The patch that this nanobody covered was mostly helical, with methionines, a valine and a tyrosine lying among charged side chains, many of them acidic. It belonged to a bacterial HPt domain-containing protein. All structures and effects on binding described here came from a computer model and its assessment of the interface, and none was measured.

Target sequence: MSEMTRESVLHDMQEAADRMGLDLEDLQEMIVDVLDDFQEKVKQLQEALNTGDHSTVKAISHDIKGAAANYGLELPSQLASEVEKDFEGQPLEAAKKLVAVVETLCGLNLDQE

Starting nanobody, numbered sequentially along the chain: QVQLVESGGGLVQAGGSLRLSCAASGFIFSNAIYHWYRQAPGKEREWVAAIIVSLDKTHYADSVKGRFTISRDNAKNTVYLQMNSLKPEDTAVYYCNVVTLDDDDDFLQYWGQGTQVTVSA

Structure prediction before any mutation:
């Protein structure tokens, strides 16, 4: 697993901005709300895993995967994809990693220049 | 293939309101994110608002926060931008944009042709 730094995440966000024809500053204005949404969703994901609600696990992980990819957040997108695909195997470990990655992203001050 | 058609633009006096619509024809994946952008003559395109469909969450540029509201009607594949307390600075062509991933994880992006909003002093 490659090391996730503020600089590497901002680089990936710049690539996403370029794909959309936007300035990075536009994504930076959104990103706190996006990460707040992810924090809520990973909590719901863990609860669904604990109760065996597999359809909710798949739906939430699919939604996080797509939203993260759209904003250039590659690692959470990859982990959400693992949760979506691995709920028949070991989705709890991928979900724990996803929670940790979301918490790390929240601490990187991605909305600042 | 998705097509986006904006409507609801027009001429309004400062302090007035308009509601823009963005109707999507075709299938929209639940991971979609709708954006509104605007572009005034001679200026760069400016992001205005977004709604993340799956999360039902919205966010706004500082210049419009508190005055504009983005919302959606999932049954009609339509997103709205309610614009209140309009200022001459809001004069622009407003564009709807959708970004999404398909079932093969291919990135898809669609733009509307825009609708003109003109705010007179």
């Amino acid at each position: 697993m490659s090391e996730m730094t503020r600089e590497s995440v901002l680089h990936d966000m710049q690539e996403a901005a370029d794909r959309m024809g936007l300035d990075l500053e536009d994504l930076q204005e959104m990103i706190v709300d996006v990460l707040d949404d992810f924090q809520e969703k990973v909590k719901q994901l863990q609860e669904a895993l604990n109760t065996g609600d597999h359809s909710t696990v798949k739906a939430i992980s699919h939604d996080i995967k797509g939203a993260a990819a759209n904003y250039g957040l590659e690692l959470p997108s990859q982990l959400a994809s693992e949760v979506e695909k691995d709920f028949e195997g070991q989705p709890l470990e991928a979900a724990k990693k996803l929670v940790a990655v979301v918490e790390t992203l929240c601490g990187l001050n991605l909305d600042q220049e | 293939q998705v097509q986006l058609v904006e409507s609801g633009g027009g001429l309004v006096q400062a302090g007035g309101s308009l509601r823009l619509s963005c109707a999507a024809s075709g299938f929209i994946f639940s991971n979609a994110i709708y954006h509104w952008y605007r572009q005034a003559p001679g200026k760069e395109r400016e992001w205005v608002a977004a709604i993340i469909v799956s999360l039902d969450k919205t966010h706004y540029a500082d210049s419009v926060k508190g005055r504009f509201t983005i919302s959606r009607d999932n049954a009609k594949n339509t997103v709205y931008l309610q614009m209140n307390s309009l200022k001459p600075e809001d004069t622009a062509v407003y564009y709807c944009n959708v970004v999404t991933l398909d079932d093969d994880d291919d990135f898809l992006q669609y733009w509307g042709q825009g609708t003109q909003v003109t705010v007179s002093a």

At the outset, the binder's CDR1 lay against target M30, G66 and Y71, CDR2 followed the helix bearing D33, D37 and K41, and CDR3 reached K65, A69 and N70. This design was the first reference, the running best from which each mutant was made and against which it was judged.

The first mutant, I52E/L55Q, changed CDR2, where I52 grazed target V34, D37 and Y71, and L55 rested on D37 and K41. It was predicted to bind worse. The model could not place it reliably, leaving no new contacts to read, but a glutamate near target D37 may have been repelled.

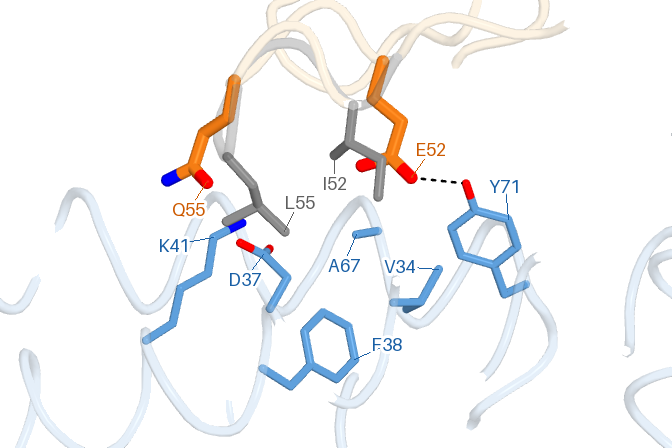
I52E and L55Q near target V34, D37, K41 and Y71, with old side chains in gray, new ones in orange and target residues in blue. Only one of the repeated predictions is pictured each time, with dashes for its possible hydrogen bonds; the description keeps to bonds found in a majority of the models.

L55W/H59R replaced the same leucine along with CDR2's H59, which lay against target M30 and D33. The pair was expected to hurt, and no dependable pose emerged. Arginine can pair with aspartate, but both replacements are larger than the originals and may have crowded the helix.

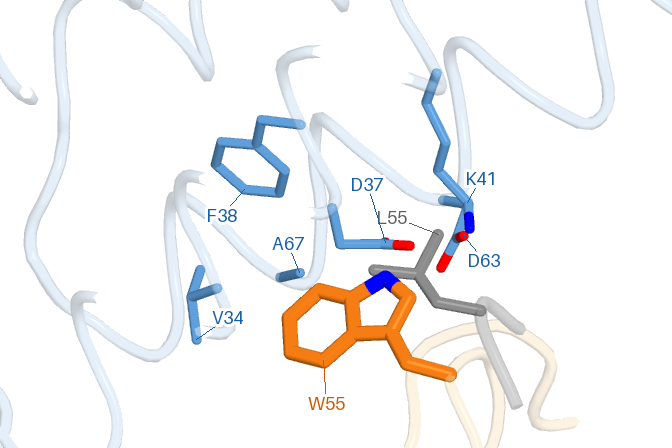
L55W beside target V34, D37, F38 and K41.

N31S/L55N/H59M altered those two CDR2 positions and N31, a CDR1 residue touching target G66. Predicted binding was worse, and the binder's placement was uncertain. Losing leucine's nonpolar surface or histidine's ring could have mattered, though the edits cannot be separated.

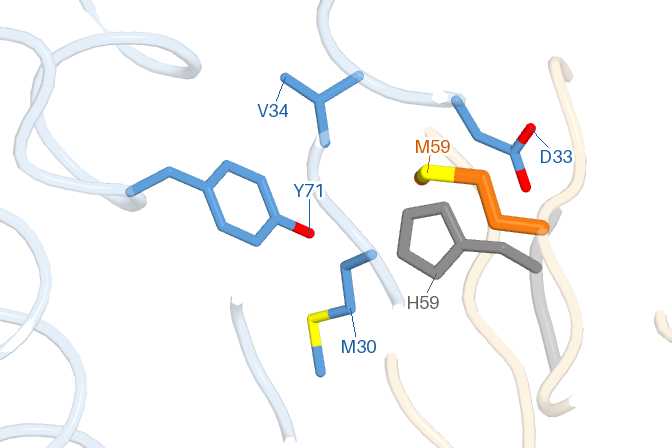
H59M with target M30, D33, V34 and Y71.

In S54R/H59W, large side chains replaced CDR2's S54, which sat against target D63, and the histidine over M30 and D33. This mutant was predicted to bind worse. It had no trustworthy pose; perhaps the bulk outweighed any attraction between arginine and the acidic surface.

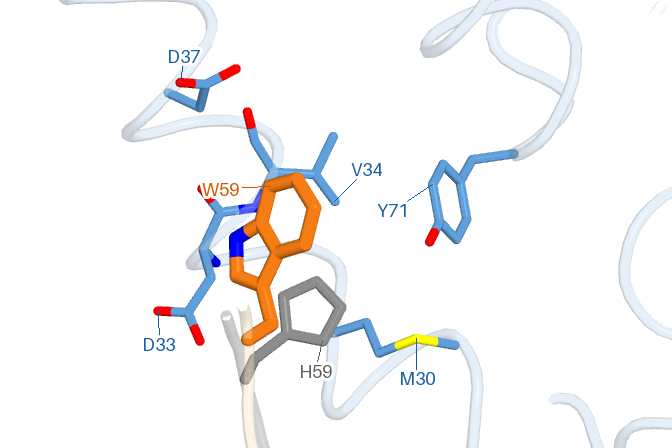
H59W near target M30, D33, V34 and D37.

S30G/S54G/K57R removed the side chains of CDR1's S30 and CDR2's S54, both near target D63, and swapped the CDR2 lysine resting on D37. The edits were expected to hurt. The complex was poorly defined, possibly because the glycines loosened both loops.

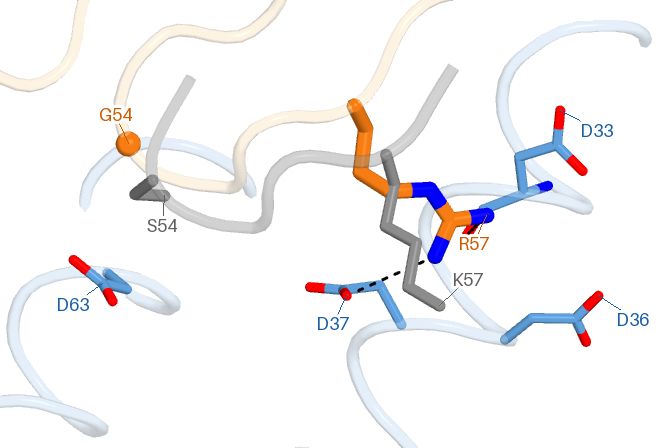
K57R and S54G with target D33, D36, D37 and D63.

N31G/L55G put glycines in place of the residues that met target G66 from CDR1 and D37 and K41 from CDR2. Predicted binding was probably worse, though this call was less certain. No clear pose was found, and glycine would offer little to replace the lost packing.

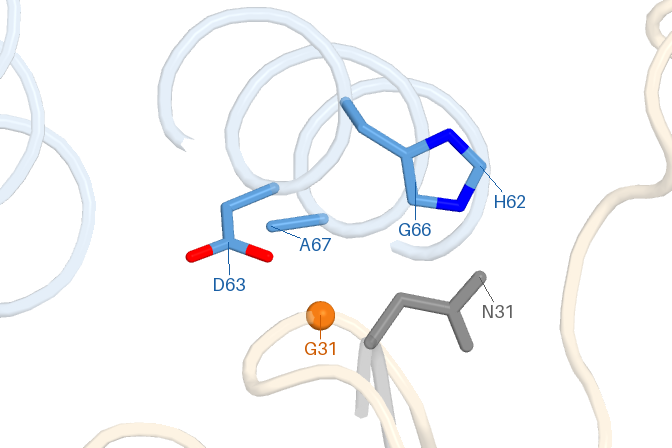
N31G beside target H62, D63, G66 and A67.

S54R/V99I combined arginine at the position facing target D63 with an enlargement of CDR3's V99, which touched M20 and N70. The result was predicted to bind worse and could not be placed with confidence. Both mutants carrying S54R had now lost ground, which cast suspicion on the arginine without isolating it.

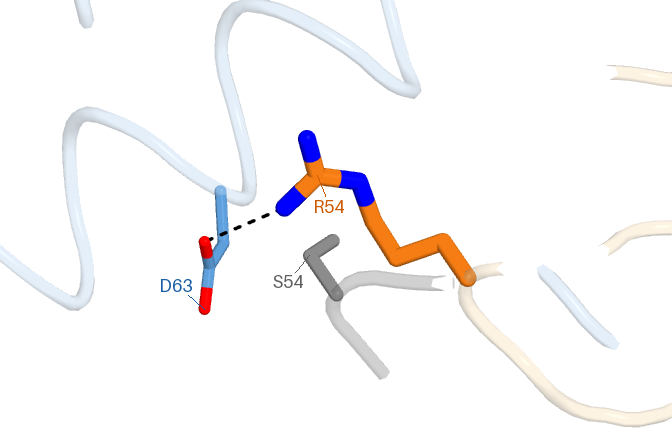
S54R next to target D63.

A50F/H59I changed CDR2's A50, which just reached target Y71, and the histidine lying on M30 and D33. Predicted binding was far worse, with no credible pose. A phenyl ring may simply not fit where a methyl group had been.

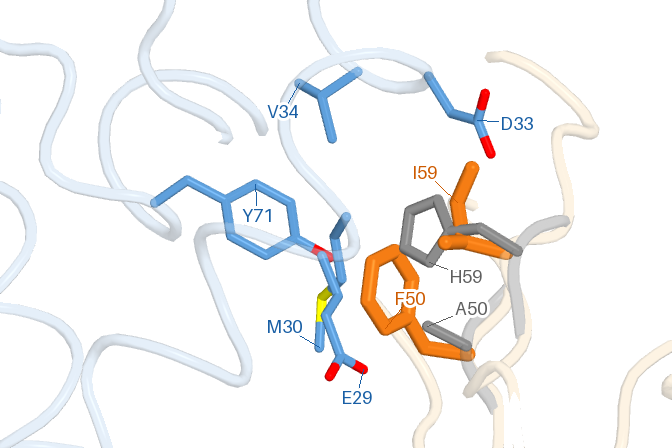
A50F and H59I laid onto the reference pose, near target M30, D33, V34 and Y71.

A50D/L55N put an acid at that alanine near target Y71 and an amide in place of the leucine on D37 and K41. These edits were expected to hurt badly. The model settled on no arrangement, but burying a charge at position 50 would plausibly be costly.

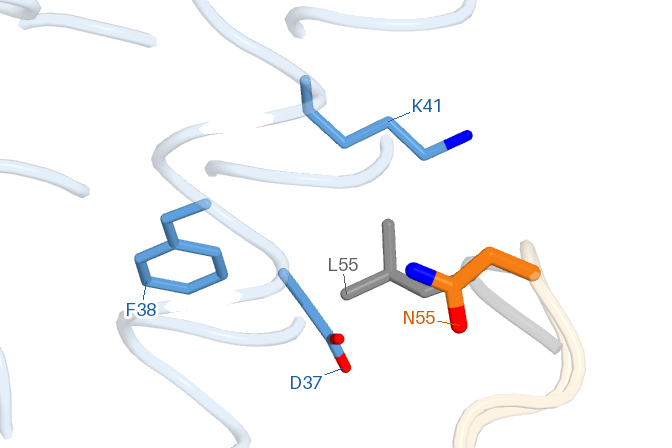
L55N laid onto the reference pose, with target D37, F38 and K41.

I33V/K57R/D105R made one edit in each loop. CDR1's I33 had leaned on target Y71, CDR2's K57 had rested on target D37, and CDR3's D105 had formed a salt bridge with target K65. The mutant was predicted to bind worse, and its position on the target was unresolved. Reversing the charge at 105 may have turned an attraction into a repulsion, while the shorter valine would have had less surface to offer the tyrosine. None of the edits so far was carried forward.

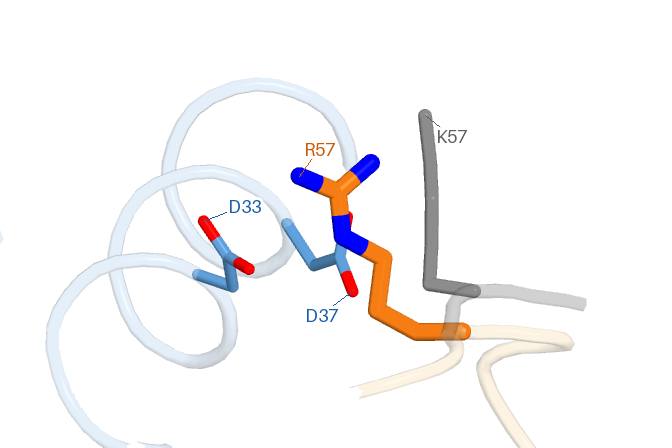
K57R near target D33 and D37.

T100G/L101D changed CDR3, where T100 brushed target N70 and L101 lay on G66 and A69. This mutant was predicted to bind better and became the reference. G100 and D101 kept the same partners as their predecessors, so the contacts did not explain the gain. The aspartate may have benefited from nearby target K65, or the glycine may have eased the loop's turn.

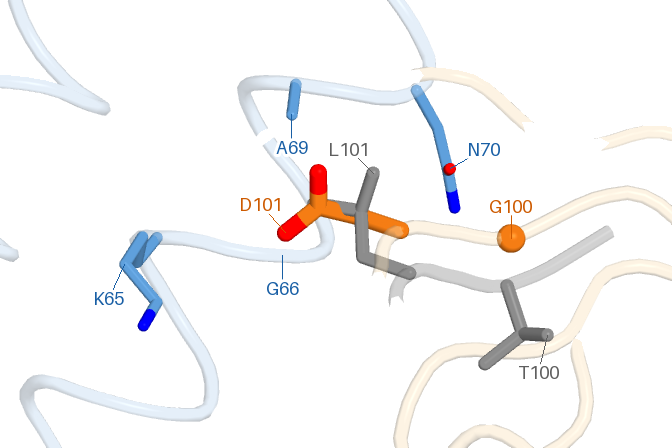
T100G and L101D with target K65, G66, A69 and N70.

G100L/D103S stayed in CDR3, replacing the new glycine beside target N70 and an aspartate that skimmed target H62 and K65. Together the edits were expected to hurt, and neither was kept. The pose moved, and neither L100 nor S103 held a consistent contact with the target. Binder W47 and V99 gained packing on target M30 and N70, respectively, but binder N31 lost target G66, Y37 lost G21, and A50 lost M30. Leucine allows fewer backbone shapes than glycine, so it may have redirected the loop, although removing a negative charge near target K65 could also have contributed.

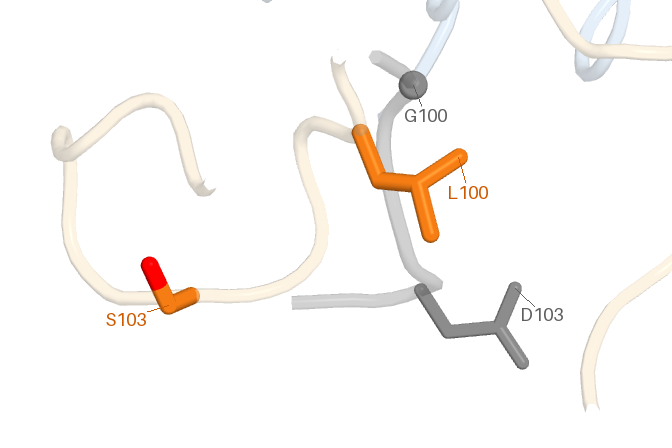
G100L and D103S, with the previous binder laid onto the mutant's pose.

S30T/L55Y/D105P spread its edits across all three loops. In the reference, binder S30 was in faint contact with target H62 and D63, L55 lay across target D33, V34 and D37, and D105 now only grazed target K65. Predicted binding was far worse, and the model offered no reliable complex. Tyrosine may have fitted the helix less neatly than leucine, and proline would have both removed a charge and constrained CDR3. Smaller, polar and aromatic replacements for L55 had all now appeared in mutants that fell behind, though always alongside other edits.

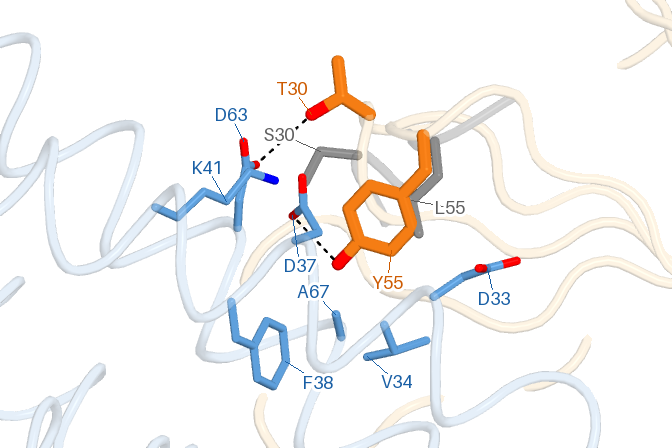
L55Y and S30T with target D33, V34, D37, K41 and D63.

G100N/D101L/F107Y changed three CDR3 residues: the glycine near target N70, the aspartate on target G66 and A69, and a phenylalanine resting against target R19. This combination was expected to hurt a great deal, so the reference stood. With no convincing pose, the cause could only be guessed. The mutant gave up both G100 and D101, and so probably lost whatever loop shape or charge pairing they had supplied. The tyrosine's share could not be told apart.

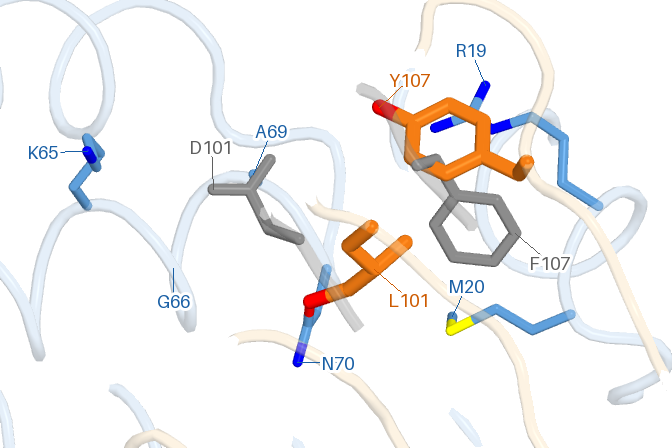
F107Y and D101L near target R19, K65, G66, A69 and N70.

I33F/F107Y paired the same edit at the CDR3 position facing target R19 with a change to CDR1's I33, which now lay against target N70 and Y71. The mutant was predicted to bind far better, and both edits passed into the new reference. F33 nestled among target V34, D37, F38 and Y71, while Y107 kept target R19 and added A69 and N70. The binder also changed position. Its N31 left target G66, settled against K41 with a backbone hydrogen bond, and made another hydrogen bond to D63. Binder Y37 and I52 lost their contacts with target G21 and M30.

A likely reason for the gain was that the phenyl ring filled a largely nonpolar space between two helices that isoleucine had only partly occupied. Neither edit was tested alone, however, and the broader contact at 107 may have mattered too.

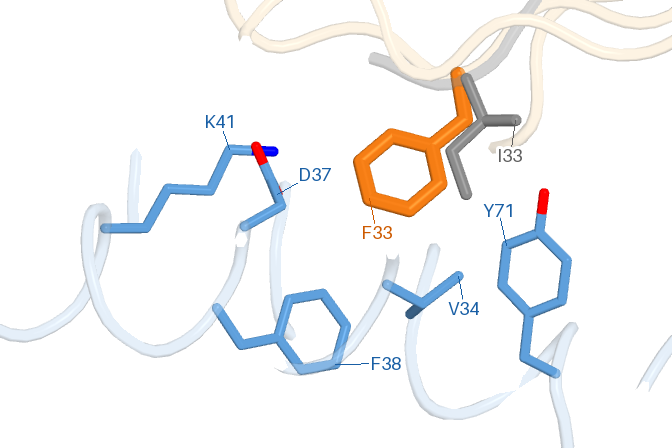
I33F among target V34, D37, F38, K41 and Y71, with the previous binder laid onto the mutant's pose.

I28W/A50V enlarged a CDR1 isoleucine that had no lasting contact with the target, along with the CDR2 alanine that now sat against target M30. It was predicted to bind far worse, could not be positioned with any certainty, and was dropped. Phenylalanine, aspartate and valine at position 50 had each accompanied a large predicted loss. That pattern suggested a tight spot with room for little more than a methyl group, although the tryptophan could also have disturbed CDR1.

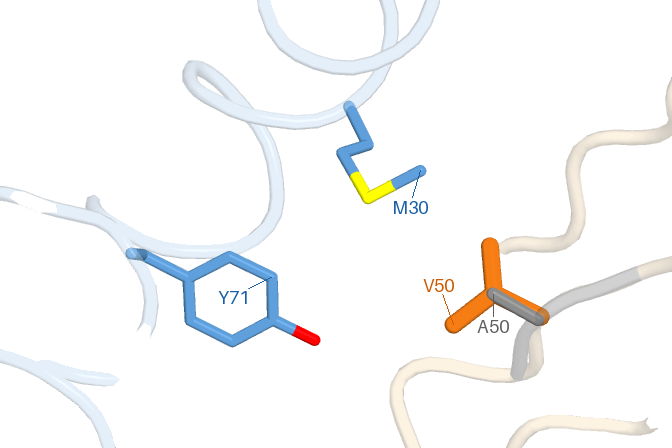
A50V laid onto the reference pose, beside target M30 and Y71.

V53P/D106P/L108G introduced two prolines and a glycine. Neither CDR2's V53 nor CDR3's D106 had touched the target consistently, and CDR3's L108 had only brushed target N70. The edits were expected to help, and this mutant became the reference. P53 pressed against target D37, P106 lightly met target G66, A69 and N70, and G108 formed a backbone hydrogen bond with target N70. The gain came even though binder L55 lost its packing on target D33, D36 and D37. The prolines may have held their loops in suitable shapes, while glycine may have let the backbone approach the asparagine, but the credit belonged to the three edits as a group.

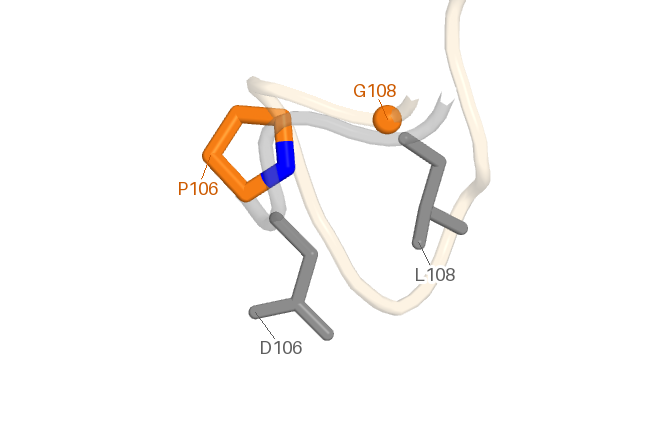
D106P and L108G in the binder's CDR3.

S54N/G100N/G108K replaced the CDR2 serine, which now packed against and hydrogen bonded to target D37, and two CDR3 glycines. G100 lay just within reach of target G66 and N70, and G108 made the backbone hydrogen bond to N70. This mutant was predicted to bind far worse and was not kept. N54 only grazed target D37, and N100 and K108 had no stable partners. Binder I52 gained a contact with target M30, but H35 lost its packing on target M30 and Y71, and Q109 lost its hydrogen bond to target N70. Adding side chains at the glycines may have pushed CDR3 out of shape, with effects reaching well beyond the edited residues.

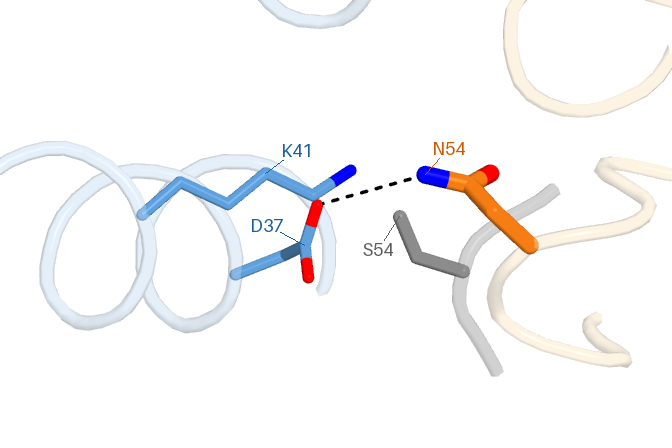
S54N near target D37 and K41, with the previous binder laid onto the mutant's pose.

The best design overall was therefore the one made by V53P/D106P/L108G, which also carried T100G/L101D and I33F/F107Y. It was predicted to bind far better than the starting nanobody, and its interface was modelled with confidence.

Final nanobody sequence: QVQLVESGGGLVQAGGSLRLSCAASGFIFSNAFYHWYRQAPGKEREWVAAIIPSLDKTHYADSVKGRFTISRDNAKNTVYLQMNSLKPEDTAVYYCNVVGDDDDDPYGQYWGQGTQVTVSA

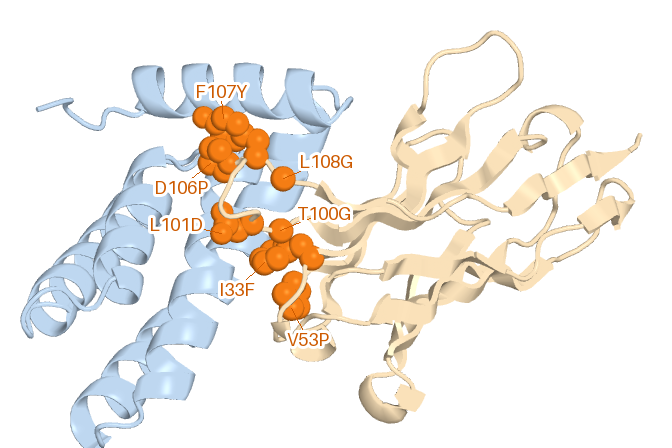
The whole final complex, with the target in pale blue, the binder in pale orange and the side chains that differ from the start as orange spheres.

Against this target, the predictions favored a nonpolar center surrounded by compact polar contacts. An aromatic ring at binder position 33 reached target V34, F38, A67 and Y71, while binder H35, W47, A50 and H59 gathered around target M30. Along the acidic helix, binder P53 and S54 met target D37, and H59 hydrogen bonded to target D33. The asparagine at binder position 31 linked target K41 and D63.

In CDR3, the predictions favored glycines at 100 and 108, a proline at 106, and an acid at 101, which ended in a salt bridge with target K65. A tyrosine at 107 could lie on target R19 and hydrogen bond to E74, while binder G108 and Q109 both hydrogen bonded to target N70.

The predictions argued against anything larger than alanine at 50, larger side chains at 54, 100 or 108, an acid at 52, and replacing H59 or L55. Added arginines never appeared in an improved mutant, despite the acidic surface. Because every mutant combined edits, these preferences were patterns across designs, and the most consistent was for side chains sized to the space available.